The surface this nanobody covers lies mostly on two helical stretches of its target, a four helix bundle protein from Pseudomonadota. Leucines and isoleucines offer a hydrophobic patch there, among several lysines, a glutamate and other polar residues.

Target sequence: MTQKIRDHKDLEVWKKGKTLVKEIYLITAQFPPTEKYNLSSQMQRAAISIPANIAEGYMRASRKEYLQFLAIASGSASELETLIIIAAELGFIKPAQTIILSKTADDLRRMLFGLRQKLAQTPKPNTQNPIAA

Starting nanobody: QVQLQESGGGLVQAGGSLRLSCAASGYTLDNNLLGWYRQAPGKEREFVAAISLSGTTIYADSVKGRFTISRDNAKNTVYLQMNSLKPEDTAVYYCAATDYGDIDAEYWGQGTQVTVSS

Folding the sequences together gives this model.
Amino acid sequence: MTQKIRDHKDLEVWKKGKTLVKEIYLITAQFPPTEKYNLSSQMQRAAISIPANIAEGYMRASRKEYLQFLAIASGSASELETLIIIAAELGFIKPAQTIILSKTADDLRRMLFGLRQKLAQTPKPNTQNPIAA
Amino acid sequence: QVQLQESGGGLVQAGGSLRLSCAASGYTLDNNLLGWYRQAPGKEREFVAAISLSGTTIYADSVKGRFTISRDNAKNTVYLQMNSLKPEDTAVYYCAATDYGDIDAEYWGQGTQVTVSS
Repeated sequence: MTQKIRDHKDLEVWKKGKTLVKEIYLITAQFPPTEKYNLSSQMQRAAISIPANIAEGYMRASRKEYLQFLAIASGSASELETLIIIAAELGFIKPAQTIILSKTADDLRRMLFGLRQKLAQTPKPNTQNPIAA
Repeated sequence: QVQLQESGGGLVQAGGSLRLSCAASGYTLDNNLLGWYRQAPGKEREFVAAISLSGTTIYADSVKGRFTISRDNAKNTVYLQMNSLKPEDTAVYYCAATDYGDIDAEYWGQGTQVTVSS
């Protein structure tokens, strides 16, 4: 038993998604208190959903299920980007932070798209999912 | 109190390279969007590059492919590697830190001169 089991924590897309959750929690913590159960909570849920669905899909036995969870994660990244834009238009986040958070969400969608393309095209030996990019 | 201090500026020939550093004292940069800006004589301050906590980077079109921003949170420092320098890159370069957790917390360095001779 000398070989380590690969899991979702080795995926770069998961690591980047996890750090984005921290960024969203930091920035939403300074939103007006009236948004605590509205915009702040919606952004936090969308952000959490990204790494959570990557992790859920990675542990599924079938490639088809893994692809479905990655698609959900990608949809959550799009939802989050929309909420970031809305928060910026309401004046809750500065323009520079808006641009880079939106780019982070977009980068995650591109990484998820690449991973989904690899899974759709390439059979893997044994039962494990492919290595993240 | 909070101080951001740039270093690494100077005089360099066109086509040359410089590496700017900006270290913080009295404040931890860990939760900050970090950036570089520059101001040429008679011009407004303009954006150069930024880096997030997740390592996401954005560059002004004028510097893409030539400049690289990076951060080292353990050293409380942000860097700007400037390659293939042009005379139009001549400016005072400022580092900036914007706290994700506080919209009003924005800190600026004093600036470092970069002069690119033809």

Every structure and every effect on binding here comes from computation, not experiment. Residues are numbered sequentially along each chain, not by an antibody scheme, and all edits are to the binder.

## L53->E and T56->N

What do L53->E and T56->N, both in CDR2, do to predicted affinity? They lower it sharply. Originally, L53 rests against target K22 and E23, while T56 hydrogen bonds to target K16 and T104. The mutant cannot be placed reliably, so repulsion between the new glutamate and E23 is only a plausible cause.

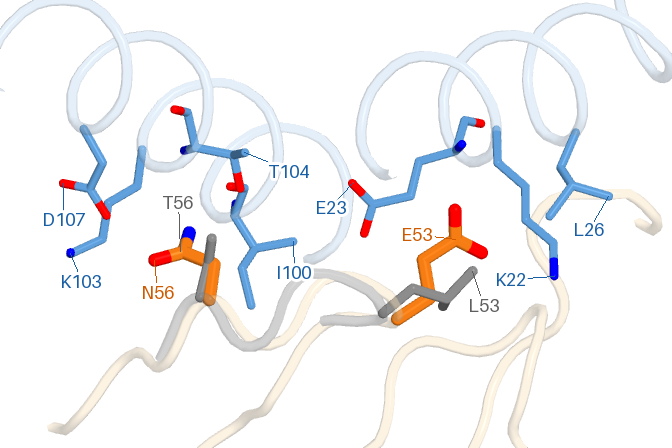
L53->E and T56->N overlaid on the earlier pose near target K22, E23 and T104, with old side chains gray, new ones orange and target residues blue. These views use one predicted model apiece and draw its polar contacts as dashes; the text goes by what most predictions agree on, which may be fewer bonds.

## I51->T and L53->F

Do I51->T and L53->F loosen the binder's hold? Yes, the predicted hold is reduced. Binder position 51 only grazes target I100 either way. F53 adds contacts with target T19 and L26, but binder Y100 loses target L101, suggesting that the ring disturbs packing nearby.

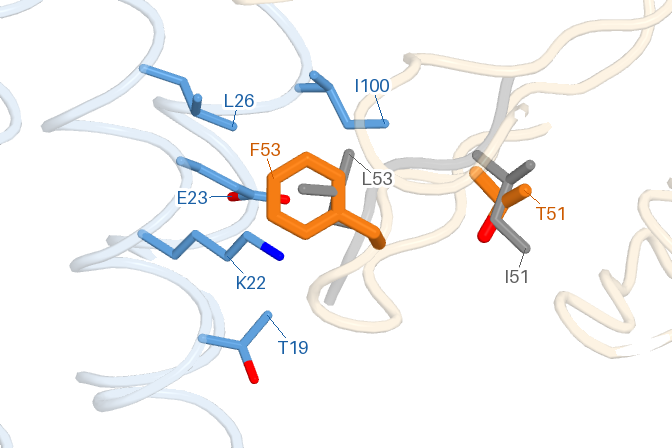
I51->T and L53->F beside target T19, K22, E23, L26 and I100.

## T98->E and G101->S

Is the CDR3 mutant with T98->E and G101->S a stronger or weaker binder? Stronger, by prediction, and both edits carry forward. Binder position 98 trades packing against target K94 for a hydrogen bond to target Q97, whose amide suits a carboxylate partner. S101 settles against target L26, which glycine hardly reaches. Either edit could supply the gain.

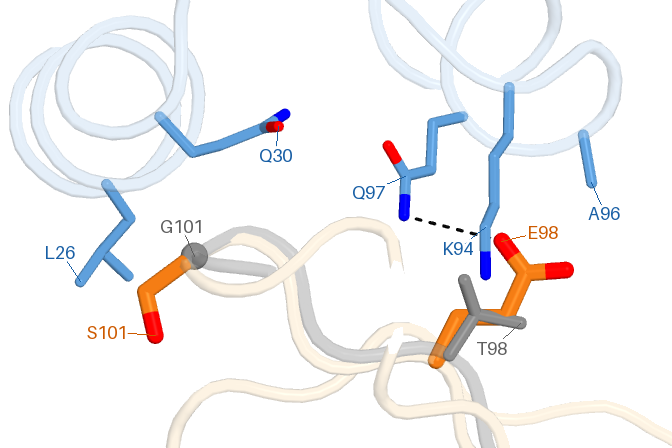
T98->E and G101->S with target L26, K94 and Q97.

## S54->H and S101->W

If the best design so far acquires S54->H and S101->W, which way does binding move? Far downward, the prediction says. Binder S54 sits against target T19, and S101 against target L26. These sites may lack room for rings, though the mutant gives no dependable structure to check.

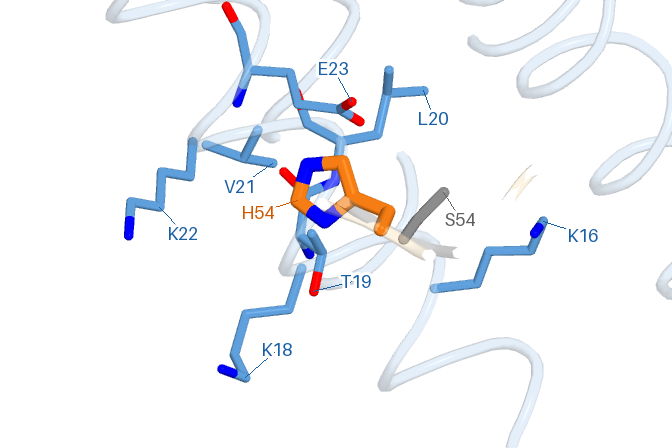
S54->H overlaid on the earlier pose, near target K16, T19 and E23.

## N31->F and A105->Q

Is binding preserved with N31->F and A105->Q? No, it is predicted to fall. In CDR1, F31 keeps contact with target K22 and L26 but cannot make asparagine's hydrogen bond to the lysine. That loss seems the likelier cause, since binder position 105 gives up only a faint touch on target K94.

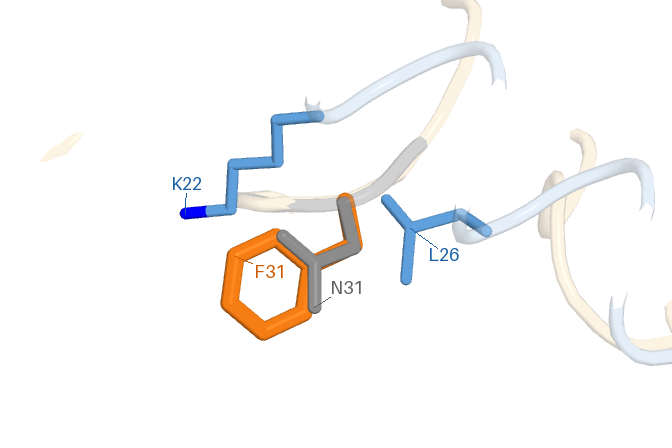
N31->F beside target K22 and L26.

## S52->Y and E106->Y

What happens to affinity with S52->Y and E106->Y? Computed affinity drops steeply, and no trustworthy pose emerges. Tyrosine may be too large where binder S52 meets target I100, and it lacks the charge for binder E106's salt bridge to target K94.

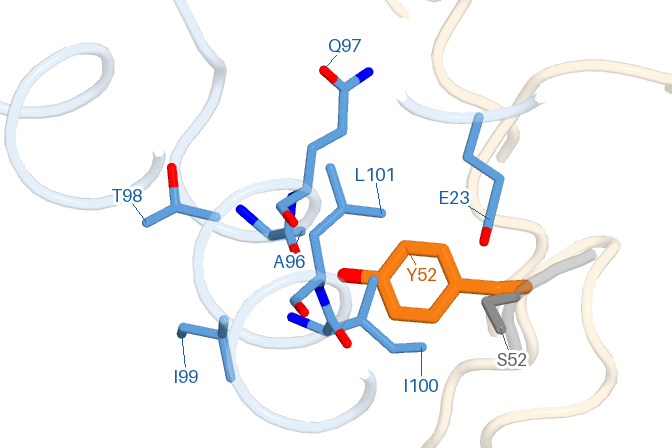
S52->Y placed on the earlier pose, near target E23, Q97 and I100.

## G55->L and T56->S

May I ask whether G55->L and T56->S weaken the hold? No, the modelled hold is about the same, and neither edit is kept. Binder position 55 still only brushes target K16. S56 loses packing against target I100 and K103 but retains the hydrogen bonds to K16 and T104, so threonine's hydroxyl may matter more than its methyl.

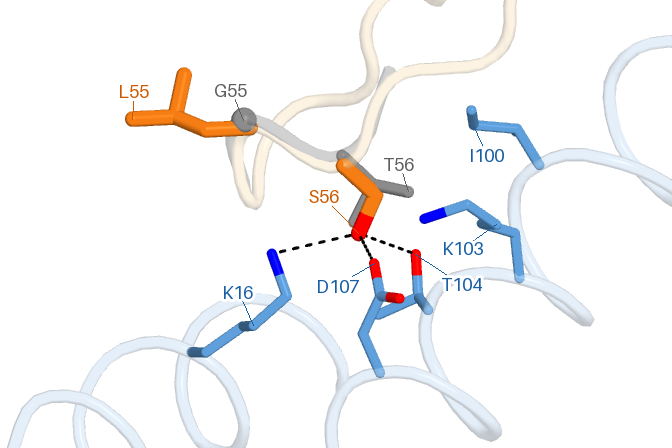
G55->L and T56->S with target K16, I100, K103 and T104.

## E98->H and Y100->Q

Is the mutant with E98->H and Y100->Q stronger or weaker than the best design so far? Weaker, as computed. Binder Y100 hydrogen bonds to target E23 and lies across L26, Q97 and L101, whereas glutamine meets target I27 and, through its backbone, Q30. H98 drops the bond to Q97, and binder E106 loses its salt bridge. A new backbone bond from binder I103 to Q30 apparently cannot compensate.

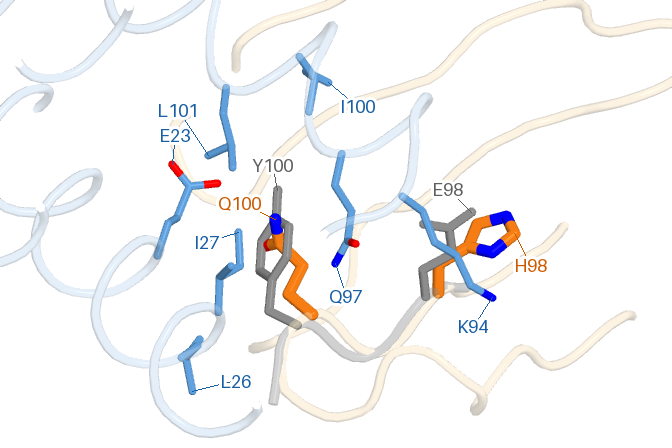
E98->H and Y100->Q among target E23, L26, I27, Q97 and L101.

## G55->E and E106->D

Suppose we add G55->E and E106->D: where does binding go? Probably nowhere; the prediction stays flat, and the edits are left behind. E55 scarcely reaches target K16 despite their opposite charges. D106 keeps the salt bridge to target K94, suggesting that either acid serves.

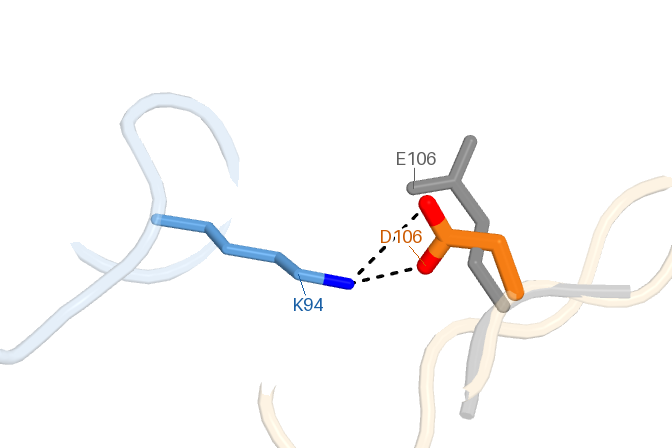
E106->D beside target K94.

## G55->H and T57->D

Does binding survive G55->H and T57->D? Yes, predicted binding is essentially preserved, though neither edit is adopted. Before and after, these positions only skim target K16 and K103 respectively, which probably explains their tolerance.

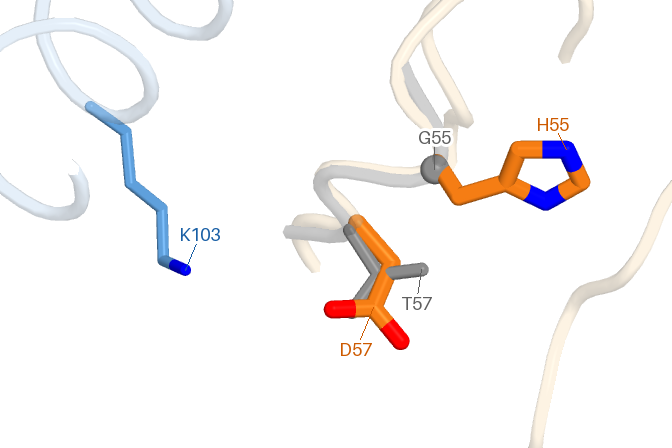
G55->H and T57->D with target K103.

## L53->P and E98->K

What do L53->P and E98->K do to expected affinity? They lower it. Proline, lacking a backbone NH, loses the backbone hydrogen bond to target E23, along with packing against K22. K98 gives up the bond to target Q97. Elsewhere, binder S54 and S101 gain hydrogen bonds while Y100 and I103 lose theirs, so the cost may be spread widely.

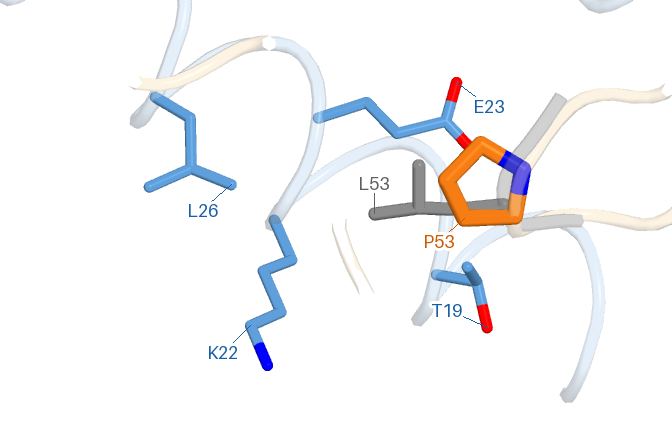
L53->P near target T19, K22, E23 and L26.

## T56->E and E98->Y

Would you say T56->E and E98->Y reduce the binder's grip? Yes, the predicted grip is far weaker. E56 forms salt bridges with target K16 and K103, but loses the hydrogen bond to T104 and approaches the negative D107. Y98 rests on target A96 instead of bonding to Q97, and binder Y100 loses its bond to target E23. Repulsion and these losses plausibly outweigh the bridges and CDR2's other new hydrogen bonds.

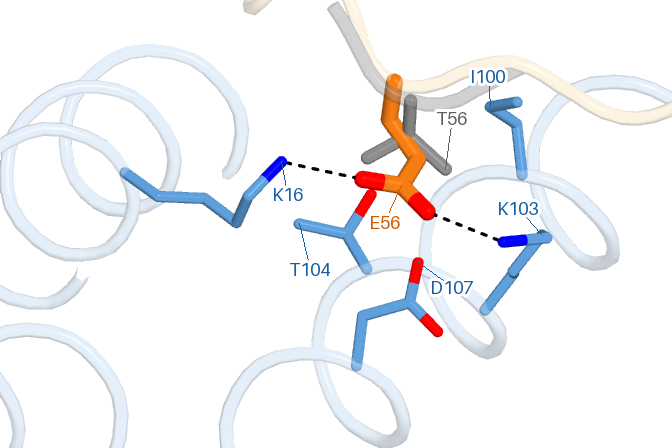
T56->E among target K16, K103, T104 and D107.

## S52->G and I58->D

Do S52->G and I58->D make a stronger or weaker binder? A stronger one, by prediction, and both edits carry forward. Their own contacts do not explain it: G52 hardly touches target I100, and D58 keeps target I99 but loses I100 and K103. The binder may settle more favorably, since its A50 now meets target I100, its T57 backbone bonds to target K103, and its Y100 reaches target I27.

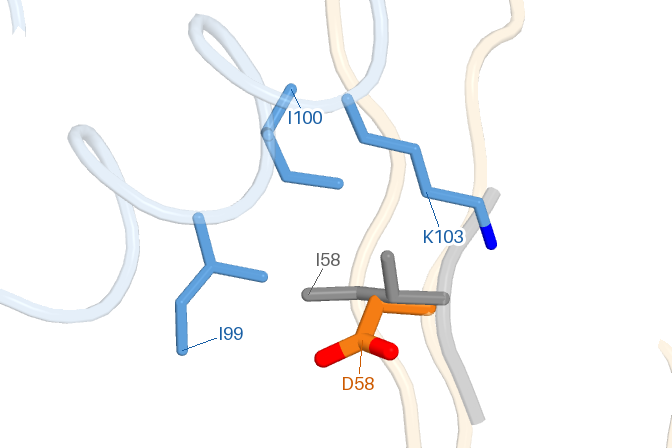
I58->D beside target I99, I100 and K103.

## A50->L and Y100->I

Imagine the best design so far with A50->L and Y100->I: which way does binding shift? Downward, in the prediction. L50 adds contact with target A96, but isoleucine at binder position 100 loses the hydrogen bond to target E23 and the packing against I27 and L101. New backbone bonds to target Q30 again seem a poor exchange for tyrosine's reach.

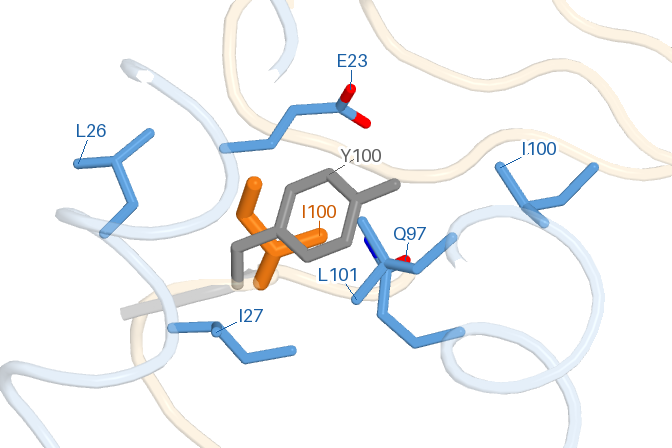
Y100->I among target E23, L26, I27, Q97 and L101.

## N31->E and L33->N

Is binding preserved in the CDR1 mutant with N31->E and L33->N? No, it is predicted to fall greatly, with no reliable pose. Binder L33 nestles against target A96, Q97 and I100, a largely hydrophobic site that probably suits asparagine poorly. Replacing N31, which bonds to target K22, may also contribute.

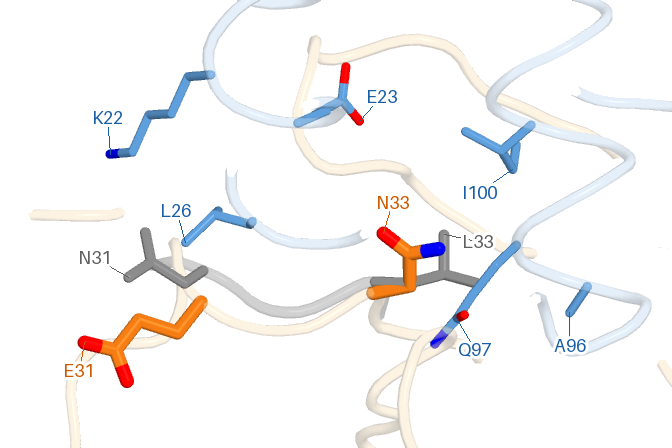
N31->E and L33->N overlaid on the earlier pose, near target K22, A96, Q97 and I100.

## What the target wants

The best design overall carries S52->G, I58->D, T98->E and G101->S, and is predicted to bind far better than the start.

Its sequence: QVQLQESGGGLVQAGGSLRLSCAASGYTLDNNLLGWYRQAPGKEREFVAAIGLSGTTDYADSVKGRFTISRDNAKNTVYLQMNSLKPEDTAVYYCAAEDYSDIDAEYWGQGTQVTVSS

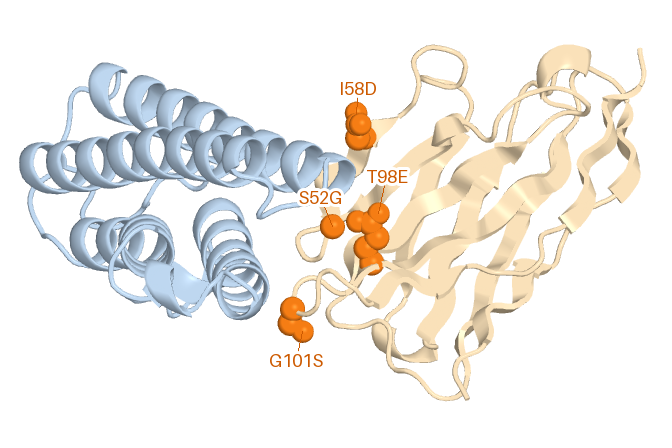
The final complex, with the target pale blue, the binder pale orange and side chains that differ from the start as orange spheres.

Because the edits come in pairs, preferences at single positions are inferences. In CDR3, the predictions favor tyrosine at 100, spanning target L26, I27 and L101 while bonding to E23. They also favor glutamate at 98 for target Q97, a small serine at 101, and an acid at 106 for target K94, which binder I103 also holds.

In CDR1, they favor a hydrogen bonding asparagine at 31 and a hydrophobic leucine at 33. In CDR2, they favor leucine at 53, a small hydroxyl side chain at 56 for target K16 and T104, and glycine at 52 together with aspartate at 58. Binder position 55 tolerates varied side chains.

The predictions go against mutants with rings at binder positions 52, 53, 54 or 101, and those that put an acid at 53 or 56, near target E23 or D107. A nearby lysine does not make an acid welcome when the target has its own acid close by.